Researcher: The target is the virulence associated protein from Rhodococcus hoagii.

Target sequence: MSEPGSGNVSASKVGEESNFAVRGVVVSALFYQHLEITVSGGETFDGDGGGLSVPGGGALWGTLFTRDLQRLYDETVSFEFNAAGLFVNVNFFDKDGILLGHVESGAVSTAVGIGGGTGRWHIV

Starting minibinder: SEELRAKVEAIGAEQRARNRELIRKEKALMNEMKGKSPDEIDEEKIEAFLEEVEENQERYMEEIPEEVKKRYFQ

Co-folded model of the target and the binder:
Amino acid sequence: MSEPGSGNVSASKVGEESNFAVRGVVVSALFYQHLEITVSGGETFDGDGGGLSVPGGGALWGTLFTRDLQRLYDETVSFEFNAAGLFVNVNFFDKDGILLGHVESGAVSTAVGIGGGTGRWHIV
Amino acid sequence: SEELRAKVEAIGAEQRARNRELIRKEKALMNEMKGKSPDEIDEEKIEAFLEEVEENQERYMEEIPEEVKKRYFQ
């Protein structure tokens, strides 16, 4: 009960209210990563990032968690990713650095790295 | 439940804070390597850093309650 920030979660746990299947591809080089993530029946995120990573790439499958899918589509300007071969996490942020949603996925990938960059959701 | 929601949000917030610290270290390493050829890059520093990344991700995965992990990997 004494943990910082617990009082700031009085809003509903909206990140748990909606989840959507996603598929994607990660491609990494030593200093550069490209990420494509598609929500099933929805939009596709394209992002370019910087960071140190083992060169590689692969497919990912997982789940997008978001409070508001349309807001995520409209307001995402940046992302951070964290990949360790078997698991990939991607966090999406608005211009103020507020978390809009996150992807948690397993992967068939050799990418290991952490980084972040910019990107946008598009109708394809 | 409210306790599970608060726990998951706290885990996520801690993960994002750790990610940002790692990214700060990463940018410093990349600045050290700026302008170097591939042969000049200190691979031991990169490997050590990537081990930190792996440990950070493992920590995150261990912190997530098992019932929540089912939702992550459908």

Modeller: All structures and binding effects here are computed, and none has been measured.

Researcher: What does I to L at position 46, in the binder's second helix, do?

Modeller: It is predicted to be very harmful. I46 only grazes target L30, yet with leucine no reliable complex emerges. So faint a contact doesn't explain the loss.

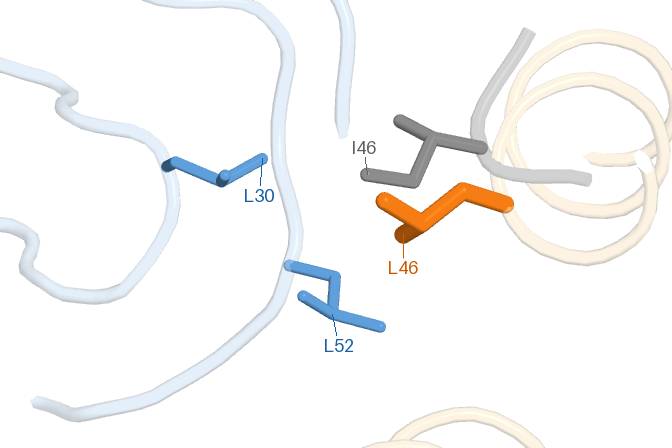
I to L at position 46 near target L30 and L52, with the old side chain gray, the new one orange and target residues blue. These views use one predicted model apiece and draw its polar contacts as dashes; the discussion ignores those that don't recur across predictions.

Researcher: And F to W at position 73, in the binder's tail?

Modeller: Predicted binding is essentially unchanged. Either ring rests on target F87, S105 and G106, suggesting room for a larger aromatic. Binder N19 and Q57 each lose a hydrogen bond to target N82, at no evident cost.

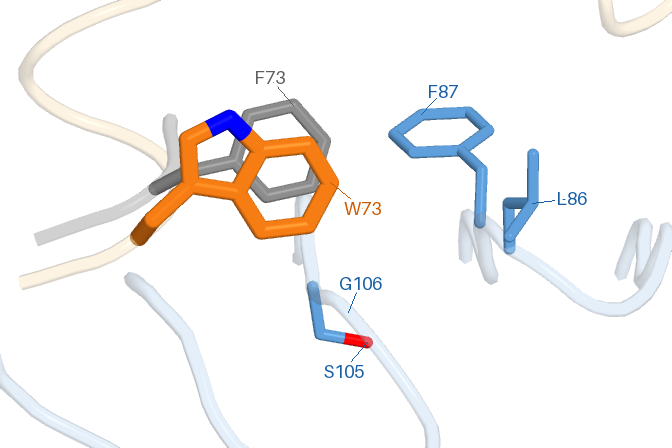
F to W at position 73, with target F87, S105 and G106.

Researcher: What about I to M at position 46?

Modeller: Computed binding drops sharply, and the binder has no dependable placement. As leucine and methionine are both hydrophobic, isoleucine's particular branched shape may be what matters.

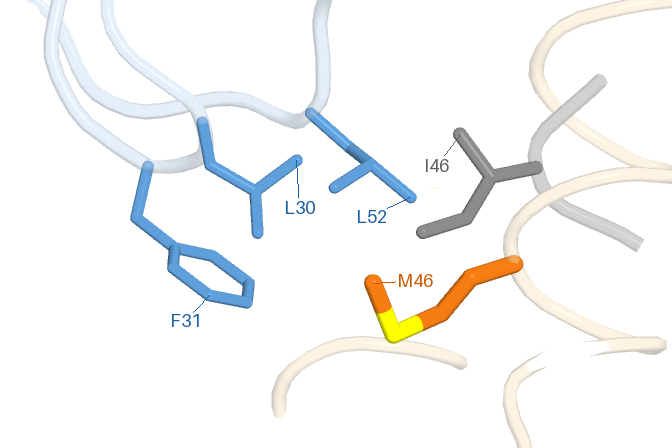
I to M at position 46, with target L30, F31 and L52.

Researcher: How does R to E at position 20, in the first helix, fare?

Modeller: That variant is a much poorer predicted binder, with no trustworthy pose. R20 lies just within reach of target E80, F93 and G97, so a glutamate here may be repelled by E80.

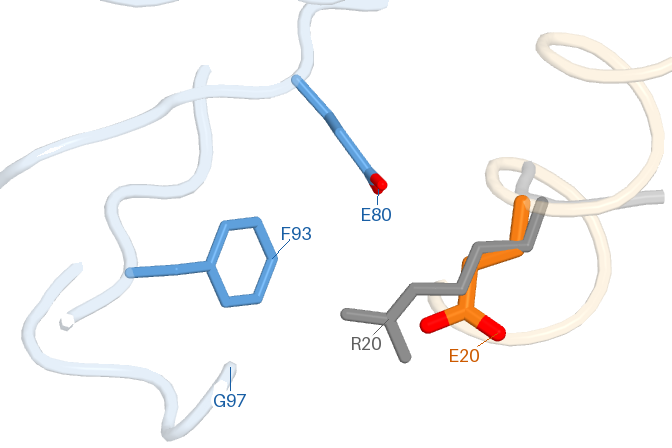
R to E at position 20, overlaid on the earlier pose, with target E80, F93 and G97.

Researcher: Take Q to N at position 15 with L to K at position 50.

Modeller: Predicted binding is greatly reduced, and the docking becomes uncertain. Binder Q15 hydrogen-bonds to target N89, while L50 sits against target L52, S53 and V112. Shortening the amide or putting charge on that greasy patch could each be responsible.

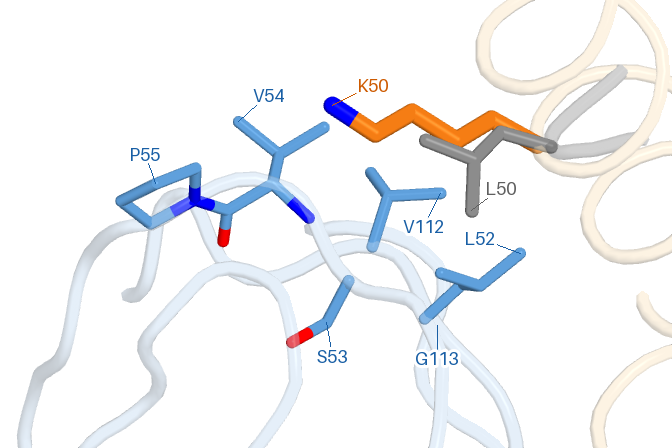
L to K at position 50, overlaid on the earlier pose, with target L52, S53 and V112.

Researcher: What happens with Q to M at position 57, in the second helix?

Modeller: Computed binding goes up substantially, making this the running best. Glutamine hydrogen-bonds to target N82 and lies against N82, A84 and F87. Methionine gives up the bonds, keeps the packing and adds A83, so this strand surface probably prefers a flexible nonpolar chain. Binder Q15 replaces N19 in bonding to N82, and binder V53 gains target V112.

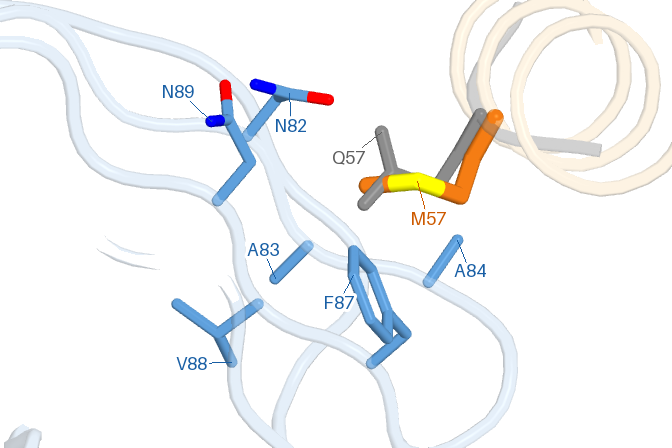
Q to M at position 57, with target N82, A83, A84 and F87.

Researcher: And M to R at position 30, in the first helix?

Modeller: It is predicted to be neutral. Arginine keeps target F31 and G51 and trades L52 for G50, perhaps because its long stem can stand in for methionine. Binder E26 loses its hold on the backbone of target L52.

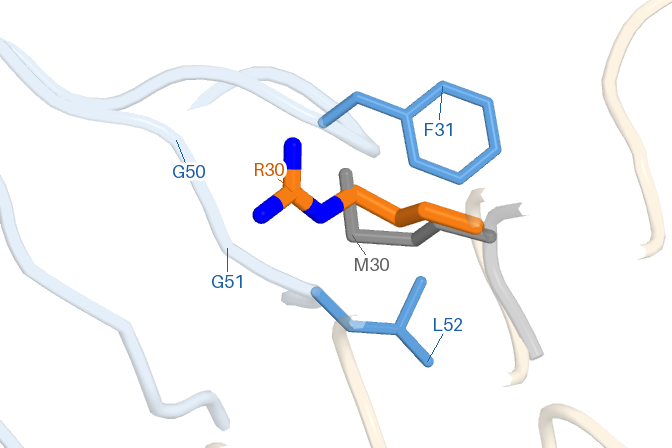
M to R at position 30, with target F31, G50, G51 and L52.

Researcher: What about L to D at position 50 with M to L at position 57?

Modeller: The pair is predicted to be strongly deleterious, leaving no credible complex. Aspartate brings charge to where leucine meets target V112, and leucine at 57 may fit target A83, A84 and F87 less well than methionine. Their effects can't be separated.

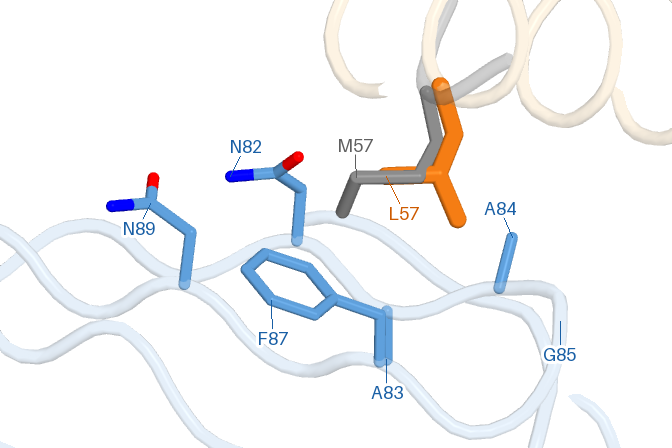
M to L at position 57, overlaid on the earlier pose, with target N82, A83, A84 and F87.

Researcher: How does R to E at position 20 behave with M57 in place?

Modeller: Predicted binding is again severely reduced, without a convincing pose. In the running best, R20 forms a salt bridge with target E80, which supports the idea of charge repulsion.

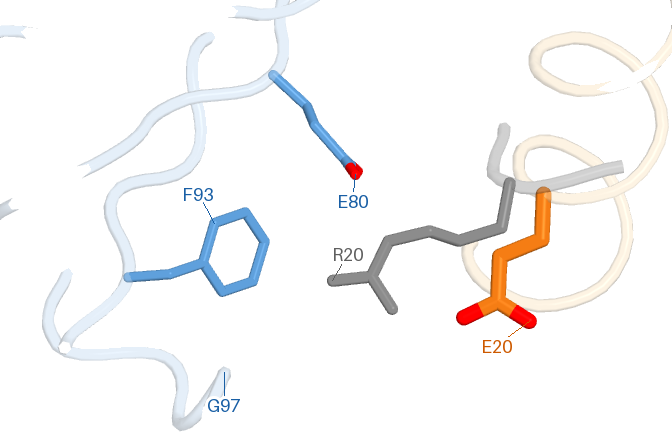
R to E at position 20, overlaid on the earlier pose, with target E80 and F93.

Researcher: And E to A at position 26, in the first helix?

Modeller: This swap is predicted to be helpful, and it joins the running best. Glutamate touches target G51, L52 and I114 and hydrogen-bonds to the L52 backbone; alanine touches only G51. Binder L29 and M30 let go of L52, while I46 settles against target L30 and L52. Removing a charge from this largely nonpolar site may outweigh the lost bond.

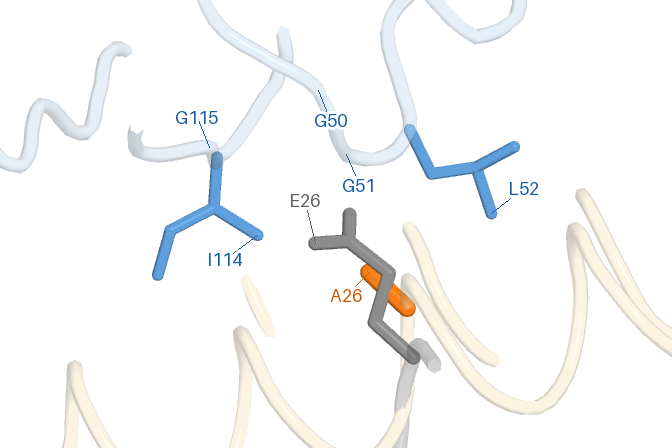
E to A at position 26, with target G51, L52 and I114.

Researcher: What does M to R at position 30 do alongside A26?

Modeller: Computed binding holds about level. Both side chains meet only target F31, so the position seems tolerant.

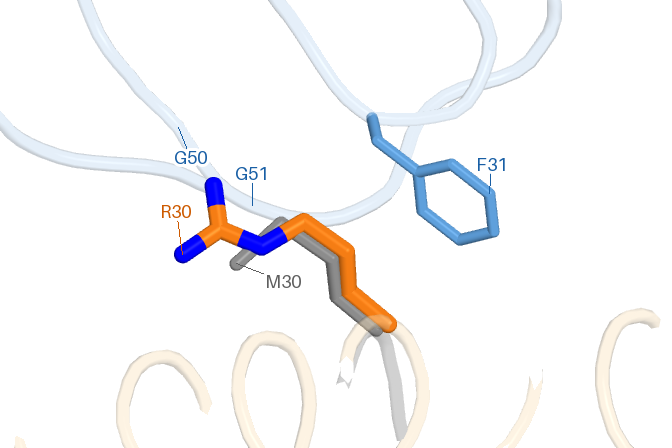
M to R at position 30, with target F31, G50 and G51.

Researcher: Consider L to A at position 22 with Y to V at position 72.

Modeller: Together they make a far poorer predicted binder. In the first helix, alanine scarcely reaches target I114, which leucine covers. In the third, valine keeps target E104 and picks up F87 and S105, but loses tyrosine's contact with F65. Either smaller side chain could account for the drop.

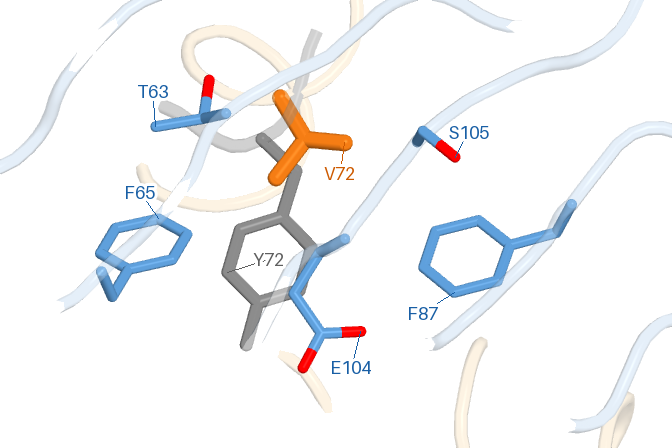
Y to V at position 72, with target F65, F87, E104 and S105.

Researcher: What about G to F at position 12, in the first helix?

Modeller: It is predicted to be harmless, with no real gain. Glycine has no steady partner, whereas the ring reaches target H102 and E104. Binder Y72 loses E104 and R71 loses its bond to target T63, so gains and losses may cancel.

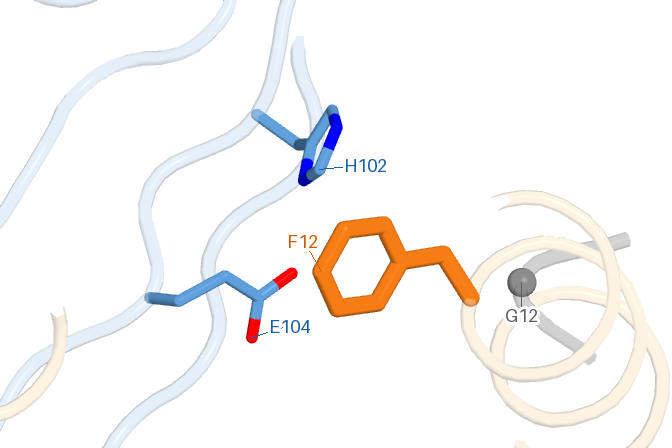
G to F at position 12, with target H102 and E104.

Researcher: And E to D at position 2?

Modeller: Predicted binding is about the same. Neither acid, at the start of the first helix, makes lasting contact with the target.

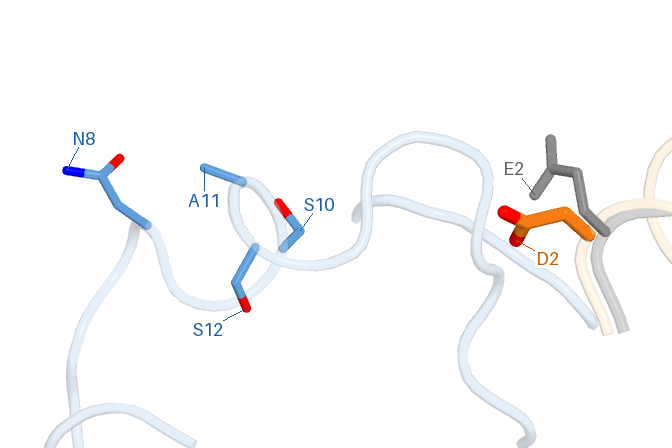
E to D at position 2, with target N8, S10, A11 and S12.

Researcher: How about R to E at position 71, in the third helix?

Modeller: The charge reversal is predicted to be neutral. This residue hydrogen-bonds to target T63 through its own backbone, which glutamate does too.

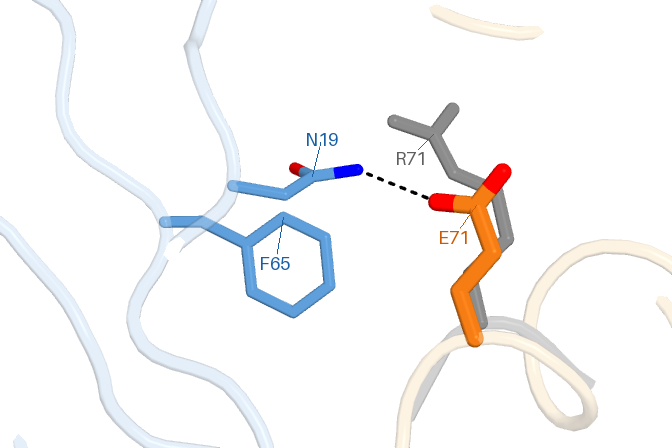
R to E at position 71, with target N19 and F65.

Researcher: What comes of S to P at position 37 with F to Y at position 73?

Modeller: Predicted binding is improved, and both swaps enter the running best. Position 37, in a binder loop, has no steady target contact either way, though proline might stiffen the loop. Tyrosine keeps target F87 and G106 but loses S105. The contacts don't explain the gain, and neither swap can be credited alone.

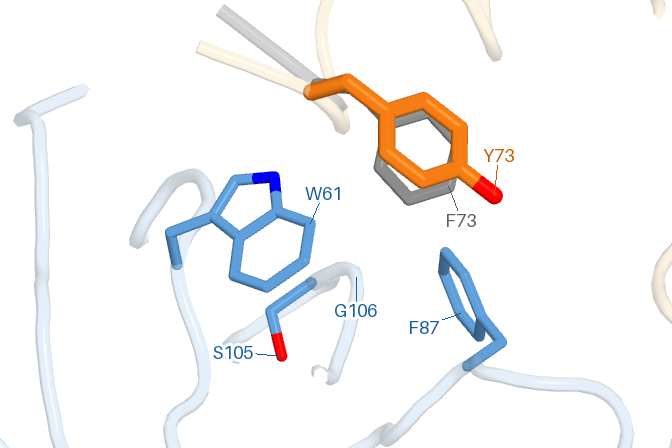
F to Y at position 73, with target F87, S105 and G106.

Researcher: And N to K at position 19, in the first helix?

Modeller: Computed binding goes down. Lysine keeps asparagine's contacts with target N82 and I114, adds E80 and hydrogen-bonds to N89. However, binder Q15 loses its bond to N82 and binder Y60 its bond to target E104, so the longer chain may disturb the surrounding fit.

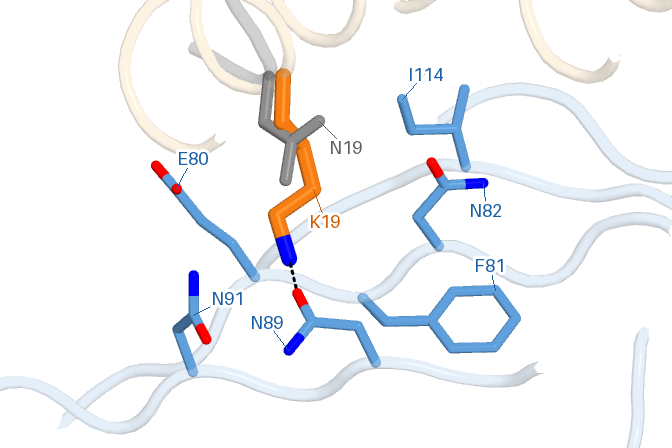
N to K at position 19, with target E80, N82, N89 and I114.

Researcher: What about L to Y at position 22?

Modeller: It is predicted to be deleterious. Tyrosine still lies on target I114, but binder V53 loses target V112 and M57 loses target A83. Despite new contacts elsewhere, the bulkier ring may shift the second helix unfavorably.

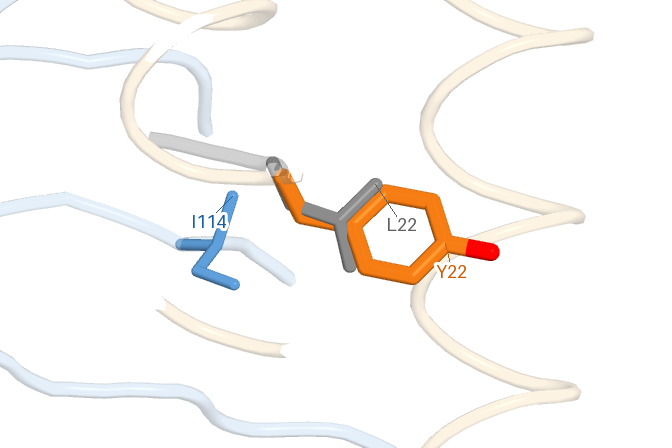
L to Y at position 22, with target I114.

Researcher: Which design is best overall?

Modeller: The one carrying A26, P37, M57 and Y73, a far better predicted binder than the start, with a confidently modelled interface.

Final sequence: SEELRAKVEAIGAEQRARNRELIRKAKALMNEMKGKPPDEIDEEKIEAFLEEVEENMERYMEEIPEEVKKRYYQ

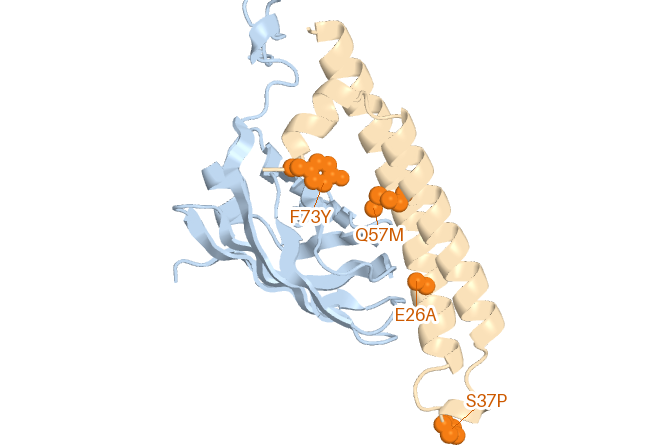
The final complex, with the target pale blue, the binder pale orange and side chains that differ from the start as orange spheres.

Researcher: What does this target want from a binder?

Modeller: The predictions favor nonpolar cover for target L52, V112 and I114, supplied by binder L22, I23, I46, F49, L50 and V53, with a small alanine at 26 against target G51. They favor methionine at 57 over target A83, A84 and F87, and aromatics at 72 and 73 near target F65, F87 and G106. Among polar contacts, binder R20 pairs with target E80, Q15 with N82, and Y60 with E104. Binder positions 2, 12, 30 and 71 tolerate the swaps tried.

They disfavor glutamate at 20, leucine or methionine at 46, lysine at 19 and tyrosine at 22. Charge at 50 and shrinking 22 or 72 also look risky, though those swaps appear only in pairs.